# Mutating a nanobody against a Clostridium DUF1828 protein

How do you grip a surface where greasy side chains sit beside acidic ones and polar backbone? Covering the greasy parts is favorable, but a polar group that loses its water needs a new partner. This is the problem posed by our site on a DUF1828 domain-containing protein from Clostridium. The structures here are modeled, so read every effect on binding as a prediction rather than a measurement.

The target sequence, possibly one domain of the protein: MEIKFNGQNCNIIFSKYENGNTEFKIYDENGKAILSPTVDIGYKMNKEYVTLKNRDMTDSLGKELQEAGVLLKKMDSVTLEHSGALSIYILTDKARENL

The starting binder, a 126-residue nanobody: QVQLQESGGGLVQAGGSLTLSCAVSGLTSGISNAGWFRQAPGKEREFVAAISAFGVVAYYTDSVKGRFTISRDNAKNTVFLQMNSLKPEDTAVYYCAALLPRHSFFSIKAKDFDYWGQGTQVTVSS

A model of the two together, with the target as the first chain:
């Protein structure tokens, strides 16, 4: 999936964690890994959902990925014993075509 | 005051299906994490399934994975347990449980749940 991320042309590659939860990674136009934004919370979710790594209190990564057409909206959050509150997003219809 | 009322239990043949419902009323904010537990005669109450407040996260005990599905309809304040491929060892009283909305914490431990229903009997004959 081709996107603009931070003003640059990037590619998103989707895959699955061992439990089948959705994972994606962002690569630059040269194939170099830029970011691995997803985390596996250890609890099964439907394939249209992803959990984002906790970067800071502003949730800016989620907003950037919404603007890039990857994430549609925040749907839930989960607090885990050792990771604090993590935001769960639903993928856009375009992103789901890559699952 | 929060009240939970289970329904949909009954007698079913092995290999059959049942859908349990849990009507939730009296929540001040209207959303809570919820779960299903069960208790067979002479046994301790055990975890079956749990679901997050918006239904995105679900977790199952190993013995029901692939056979049971927890879901919810927040417009109707109802939590469901779809039970397929039922076995005699699934025979138990099934309890619905909920956490207060003040927790975003997802839990599978009975001690963490604040409210409990009266239970509904599920009997699976061989």
């Amino acid at each position: 999936m081709e996107i603009k991320f931070n003003g640059q042309n990037c590619n998103i590659i989707f895959s699955k964690y061992e439990n089948g939860n959705t994972e994606f990674k962002i690569y630059d136009e040269n194939g170099k890994a830029i970011l691995s934004p997803t985390v596996d919370i250890g609890y099964k979710m439907n394939k249209e959902y992803v959990t984002l790594k906790n970067r800071d209190m502003t949730d800016s990564l989620g907003k950037e990925l919404q603007e890039a057409g990857v994430l549609l909206k925040k749907m839930d959050s989960v607090t885990l014993e050792h990771s604090g509150a993590l935001s769960i997003y639903i993928l856009t219809d375009k992103a789901r075509e890559n699952l | 005051q929060v009240q939970l009322q289970e329904s949909g239990g009954g007698l079913v043949q092995a290999g059959g299906s049942l859908t349990l419902s849990c009507a939730v009323s009296g929540l001040t904010s209207g959303i809570s994490n919820a779960g299903w537990f069960r208790q067979a005669p002479g046994k301790e109450r055990e975890f079956v399934a749990a679901i997050s407040a918006f239904g995105v996260v679900a977790y199952y005990t190993d013995s029901v994975k692939g056979r049971f599905t927890i879901s919810r309809d927040n417009a109707k304040n109802t939590v469901f347990l779809q039970m397929n491929s039922l076995k005699p060892e699934d025979t138990a009283v099934y309890y619905c449980a909920a956490l207060l909305p003040r927790h975003s914490f997802f839990s599978i431990k009975a001690k963490d749940f604040d409210y409990w229903g009266q239970g509904t009997q599920v009997t699976v004959s061989s």

Numbering runs sequentially along each chain, without an antibody scheme. Every mutation is in the binder and is made on the running best, initially the starting design, which the modeling cannot place reliably on the target.

## F105L

Does F105L impair binding? No, predicted binding improves greatly. The binder now has a defined position, with L105 in CDR3 packed against target L80. Both side chains are hydrophobic, so the smaller, branched leucine plausibly fits where a flat ring does not. This variant becomes the running best.

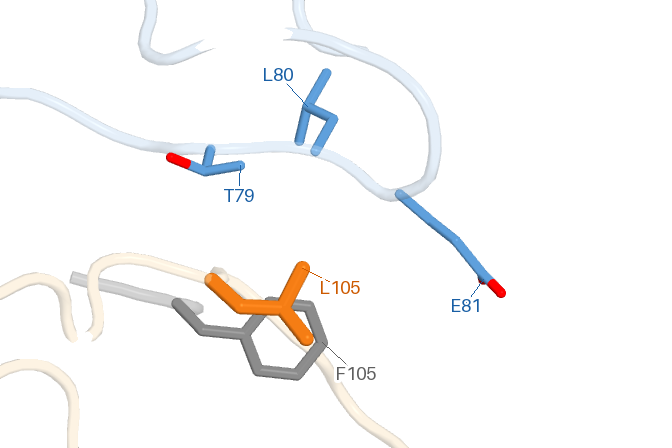
F105L near target T79, L80 and E81, with the old side chain gray, the new one orange and target residues blue. Only one of the repeated predictions is pictured each time, with dashes for its possible hydrogen bonds; only those that persist from model to model count as bonds in the text.

## F54D + G55F + V56A

Does F54D + G55F + V56A weaken or strengthen the association? It weakens it sharply in the prediction, leaving no reliable placement. Beforehand, all three CDR2 residues hydrogen-bond to target D76 through their backbones, and V56 packs against target Y49, M75 and D76. An acid beside an acid, a lost flexible glycine or a shortened valine could each be responsible.

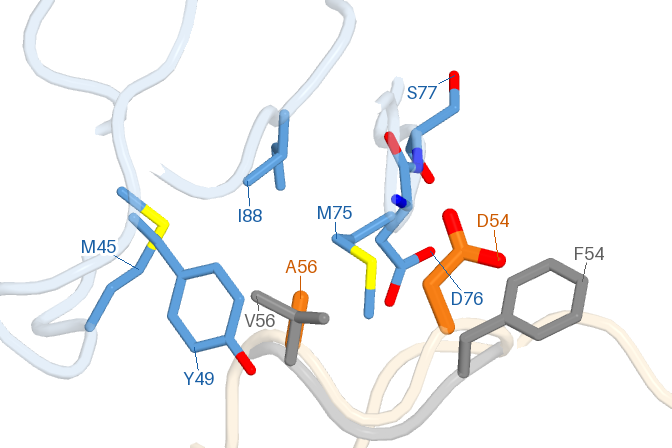
V56A and F54D, overlaid on the earlier model, with target residues including Y49, M75 and D76.

## S52A + A53V + L105F

Does S52A + A53V + L105F give better affinity than the running best? No, predicted affinity is far poorer, with no dependable binding mode. Alanine lacks the hydroxyl that S52 offers target D76, and L105F undoes the earlier gain at target L80. Either could matter, while the effect of A53V, at a position that only grazes D76, cannot be separated.

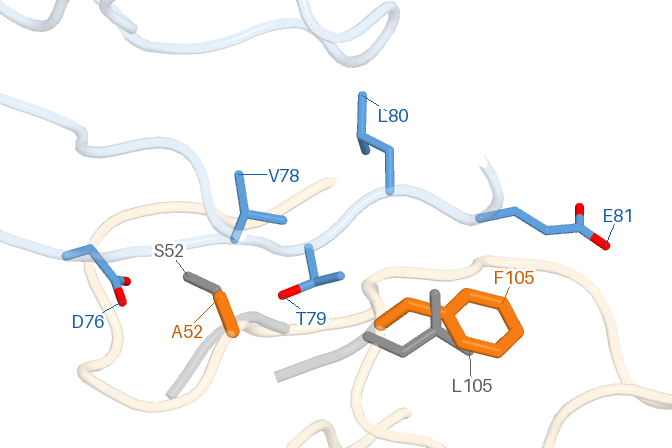
L105F and S52A with target D76, V78, T79, L80 and E81.

## F54G + S104N + S107T

Would F54G + S104N + S107T disrupt binding? No, it enhances predicted binding. In CDR3, S104 hydrogen-bonds only to target T79. N104 keeps the backbone pairing with T79, bonds to target S77 and its backbone, and packs on target V78. G54 gives up packing on target D76 but retains its backbone bond, and position 107 has no steady contact either way. The longer reach of the asparagine amide is an appealing explanation, though it is not tested alone. All three mutations are carried forward.

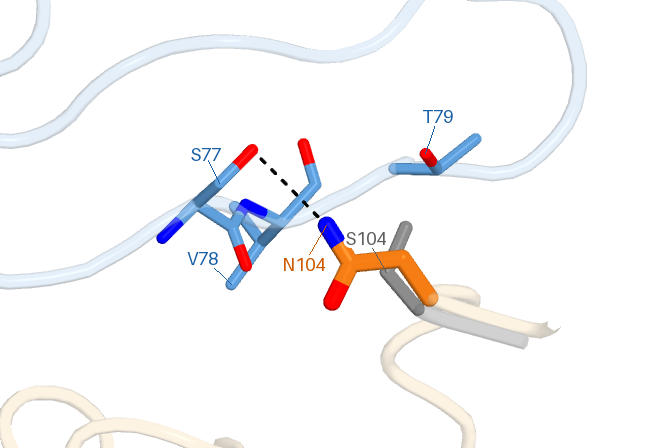
S104N beside target S77, V78 and T79.

## V57L + N104R + L105W

Does V57L + N104R + L105W lose or gain affinity? It loses a great deal, by prediction. In CDR2, V57 packs on target I41, Y43 and M45, whereas L57 misses M45. R104 keeps only the backbone pairing with target T79, and W105 rests on T79 instead of target L80. Binder F106 also leaves target V78. Larger side chains seem to fit these spots less well.

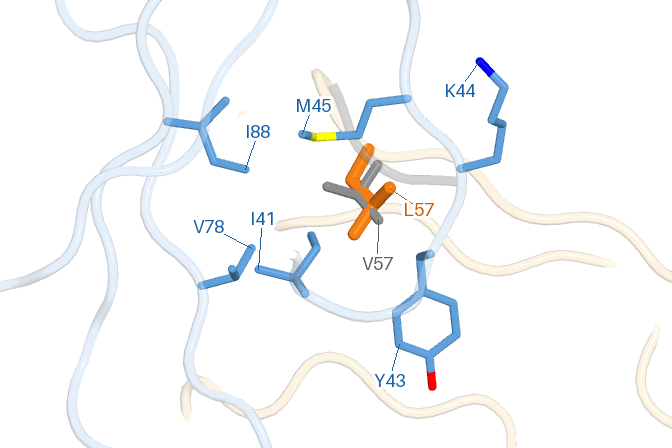
V57L among target residues including I41, Y43 and M45.

## G30S + A53R + G54F

Is G30S + A53R + G54F a stronger binder than the running best? No, it is predicted to be equivalent, so it is not kept. Position 30 in CDR1 stays out of steady contact, and R53 only brushes target D76, as alanine does. F54 adds packing on D76 to the existing backbone bond with no net benefit, which suggests that the backbone matters more here.

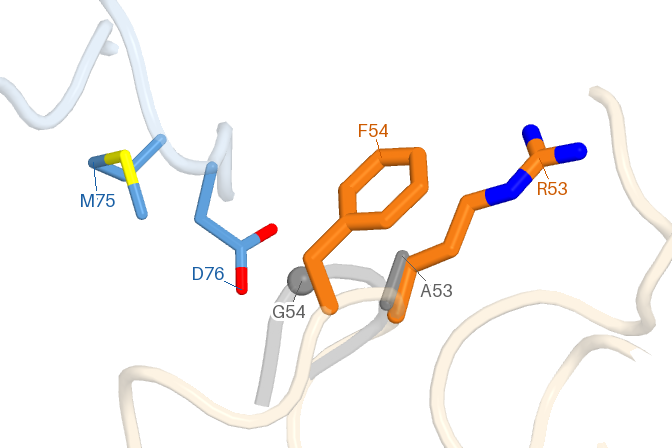
G54F and A53R near target M75 and D76.

## I108P

Does I108P impair binding? Yes, modeled binding is impaired. Neither residue at this CDR3 position steadily touches the target, but other contacts shift. Binder N104 loses its bonds to target S77, and binder V57 leaves target Y43. A new backbone bond from binder P101 to target T79 and packing of binder F106 on target L80 do not compensate. Proline restricts the backbone, so it probably reshapes the loop.

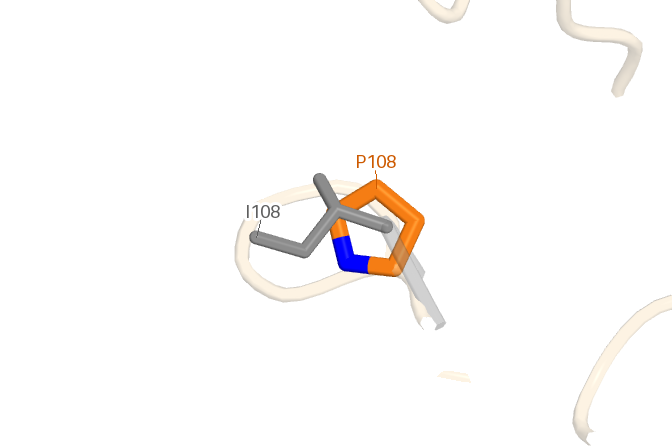
I108P, with the earlier binder overlaid on the variant and no target residue near enough to draw.

## G55R + V57P + L105I

Does G55R + V57P + L105I weaken or strengthen the association? The predicted association is much weaker, and the binder finds no convincing position. Three contacts are at stake: the G55 backbone bond to target D76, V57 on target I41, Y43 and M45, and L105 on target L80. Losing glycine and adding proline may distort CDR2, and isoleucine branches differently from leucine, but we cannot apportion the blame.

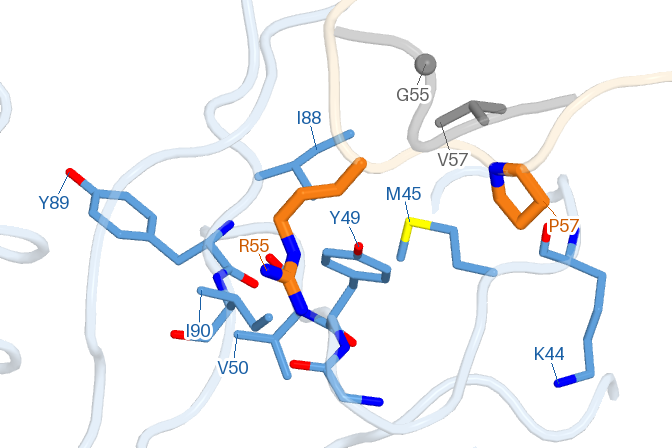
V57P and G55R, overlaid on the earlier model, with target residues including K44, M45, Y49 and I88.

## F106Q

Does F106Q give better affinity than the running best? No, computed affinity is far poorer. F106 in CDR3 packs on target Y43 and V78 and pairs its backbone with target T79. Q106 touches Y43 and target L80 but loses both V78 and that pairing. Binder N104 also lets go of target S77, and binder V57 of target I41, although binder V56 gains target M45. The ring likely anchors the loop in a way that a flexible, polar side chain cannot.

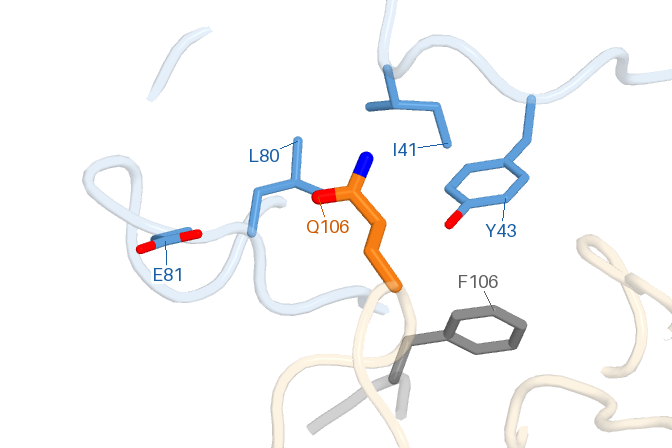
F106Q near target I41, Y43, L80 and E81, with the earlier binder overlaid on the variant.

## G55P + L105Q + F106I

Would G55P + L105Q + F106I disrupt binding? Yes, predicted binding is badly disrupted, and no trustworthy complex emerges. Proline has no backbone NH to offer target D76, glutamine is a polar substitute against target L80, and isoleucine removes the ring from target Y43 and V78. Any of these might account for the loss.

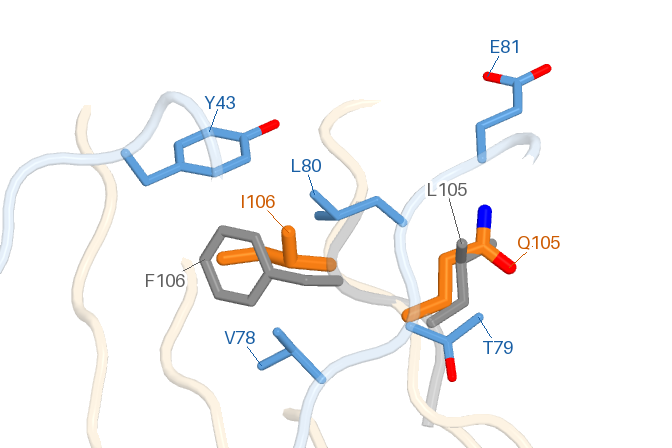
F106I and L105Q, overlaid on the earlier model, with target Y43, V78, T79, L80 and E81.

## G54F + N104S + L105F

Does G54F + N104S + L105F lose or gain affinity? It is expected to lose heavily. All three positions return to their starting residues. S104 retains a backbone bond to target T79 but drops target S77 and V78, and F105 lies on T79 instead of target L80. Extra packing, by F54 on target D76 and binder V56 on target I88, does not make up for this. Since G54F is tolerated in an earlier variant, CDR3 is the likelier cause.

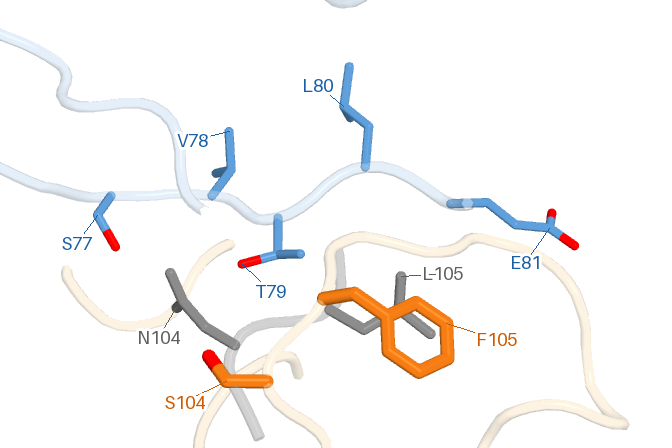
N104S and L105F along target S77 through E81.

## G30L + A58T + D112H

Is G30L + A58T + D112H a stronger binder than the running best? Yes, it is stronger in the prediction. Position 30 still has no steady contact, and T58 in CDR2 skims target K44 just as alanine does. In CDR3, H112 lightly touches target E81, where D112 has no steady contact, and binder L105 now packs on E81 too. Removing a negative charge near that glutamate may help, but these small shifts do not settle the cause. This variant becomes the running best.

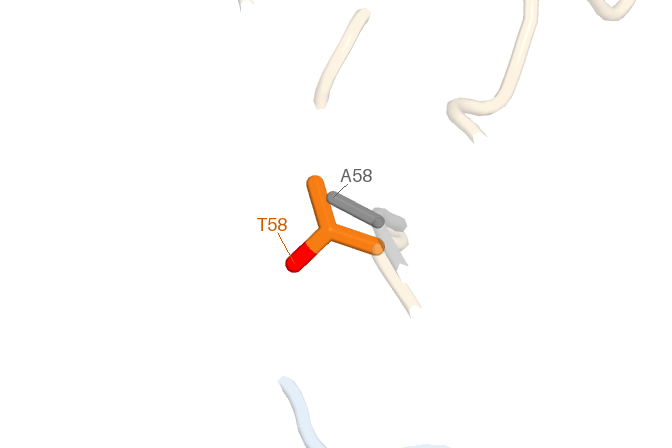
A58T, with no target residue near enough to draw.

## A53K + H103R + K111E

Does A53K + H103R + K111E impair binding? No, predicted binding is left intact, and the running best stands. K53 hardly meets target D76, like the alanine before it, and CDR3 positions 103 and 111 have no steady contact before or after. Binder N104 adds packing on target S77 and a bond to target T79 without an overall gain.

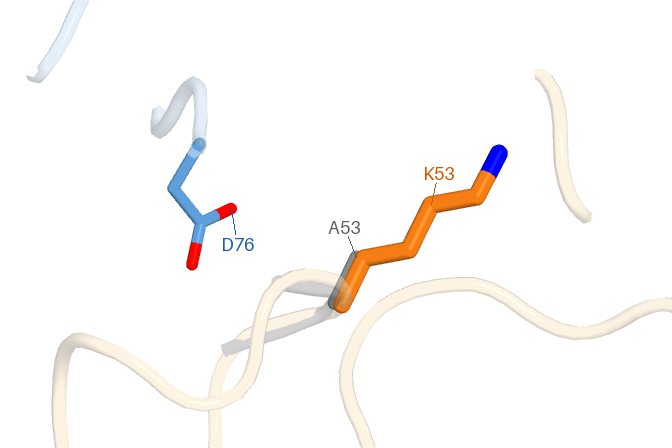
A53K beside target D76.

## N33S + A53K + L99I

Does N33S + A53K + L99I weaken or strengthen the association? It does neither in the model, and is set aside. Positions 33 in CDR1 and 99 in CDR3 remain without steady contacts, and position 53 still just grazes target D76. Binder L105 loses its packing on target E81, so that contact appears dispensable.

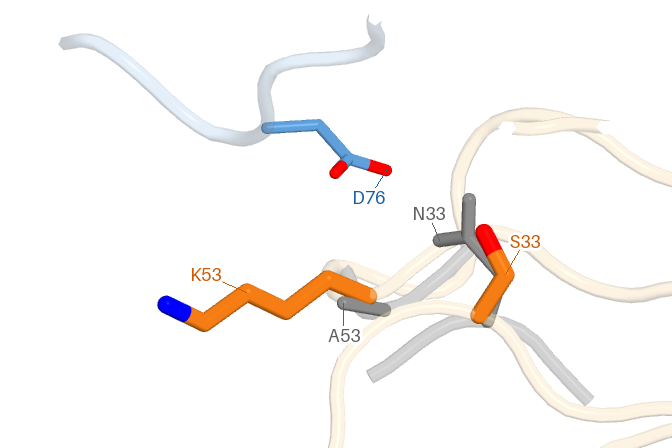
A53K and N33S, with target D76.

## A53K

Does A53K alone give better affinity than the running best? No, predicted affinity is about equal, so alanine stays. A lysine near target D76 might suggest a salt bridge, but it barely reaches the aspartate. Opposite charges seem to need suitable geometry as well as proximity.

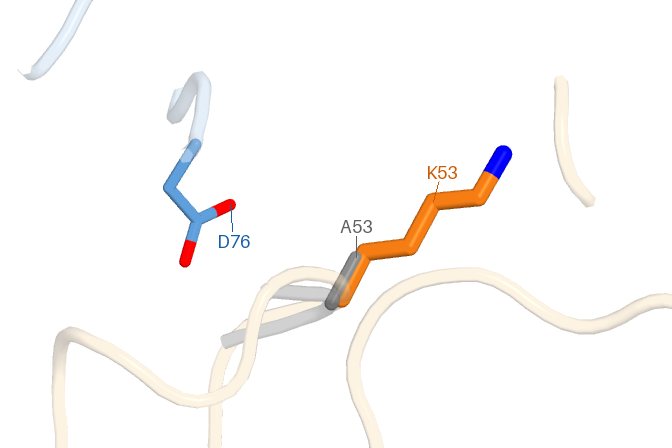
A53K next to target D76.

## A53W + G54A + I108T

Would A53W + G54A + I108T disrupt binding? Yes, predicted binding declines. W53 touches target D76 as faintly as alanine does, A54 keeps the backbone bond and adds packing on D76, and position 108 still lacks steady contact. The contacts do not explain the decline, though this is another unfavorable variant that replaces I108.

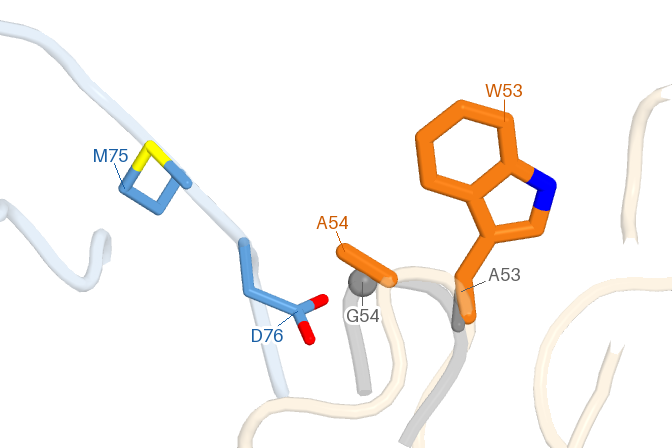
G54A and A53W near target M75 and D76.

## S52G

Does S52G lose or gain affinity? It suffers a large predicted loss. S52 in CDR2 hydrogen-bonds to target D76, which glycine scarcely touches. The backbone bonds from binder G55 and V56 to D76 vanish as well. The serine hydroxyl therefore appears to organize the loop around the aspartate.

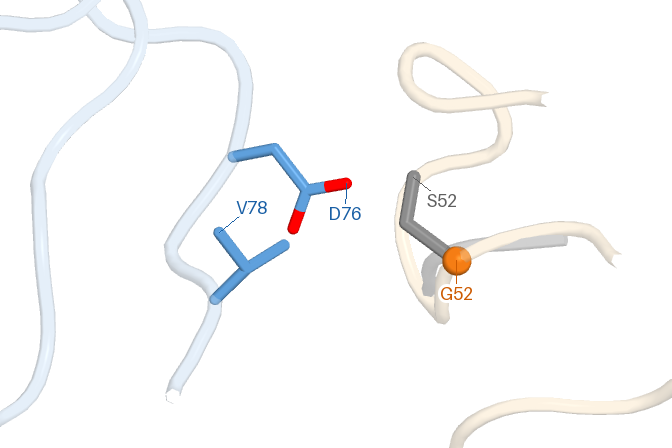
S52G with target D76 and V78.

## The final design

The best design overall carries G30L + F54G + A58T + S104N + F105L + S107T + D112H. It is predicted to bind far better than the start, with a confidently modeled interface.

Its sequence: QVQLQESGGGLVQAGGSLTLSCAVSGLTSLISNAGWFRQAPGKEREFVAAISAGGVVTYYTDSVKGRFTISRDNAKNTVFLQMNSLKPEDTAVYYCAALLPRHNLFTIKAKHFDYWGQGTQVTVSS

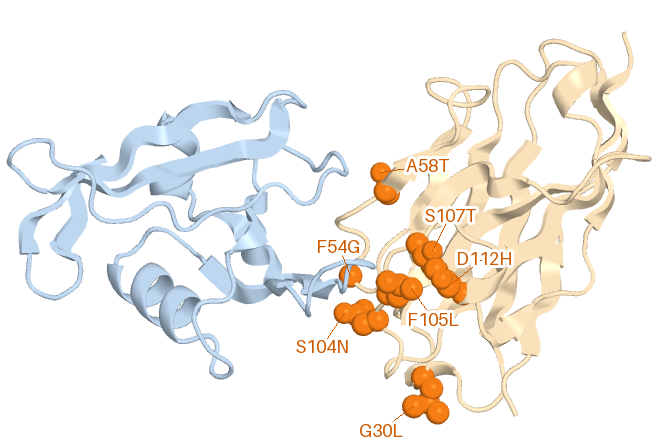
The final complex, with the target pale blue, the binder pale orange and side chains that differ from the start as orange spheres.

## What this target wants from a binder

The predictions favor a CDR2 that surrounds target D76 with hydrogen bonds, from the S52 hydroxyl and the backbones of G54, G55 and V56. Beside these, they favor compact hydrophobic side chains: binder V56 against target M45, Y49 and M75, and binder V57 against target I41, Y43 and M45. Binder Y59 also packs on Y43.

In CDR3, they favor asparagine at 104 to reach the backbone of target S77, leucine at 105 against target L80, and phenylalanine at 106 against target Y43 and V78. The backbones of 104 and 106 pair with target T79. Binder K109 forms a salt bridge with target E81, though no variant tests it.

The clearest things to avoid, according to the models, are removing the hydroxyl at 52, placing an aromatic ring at 105, swapping the ring at 106 for glutamine and putting proline at 108. Replacing G55, V56 or V57 also looks risky, but that evidence comes only from combined mutations. A positive charge at 53 is tolerated and brings no predicted gain.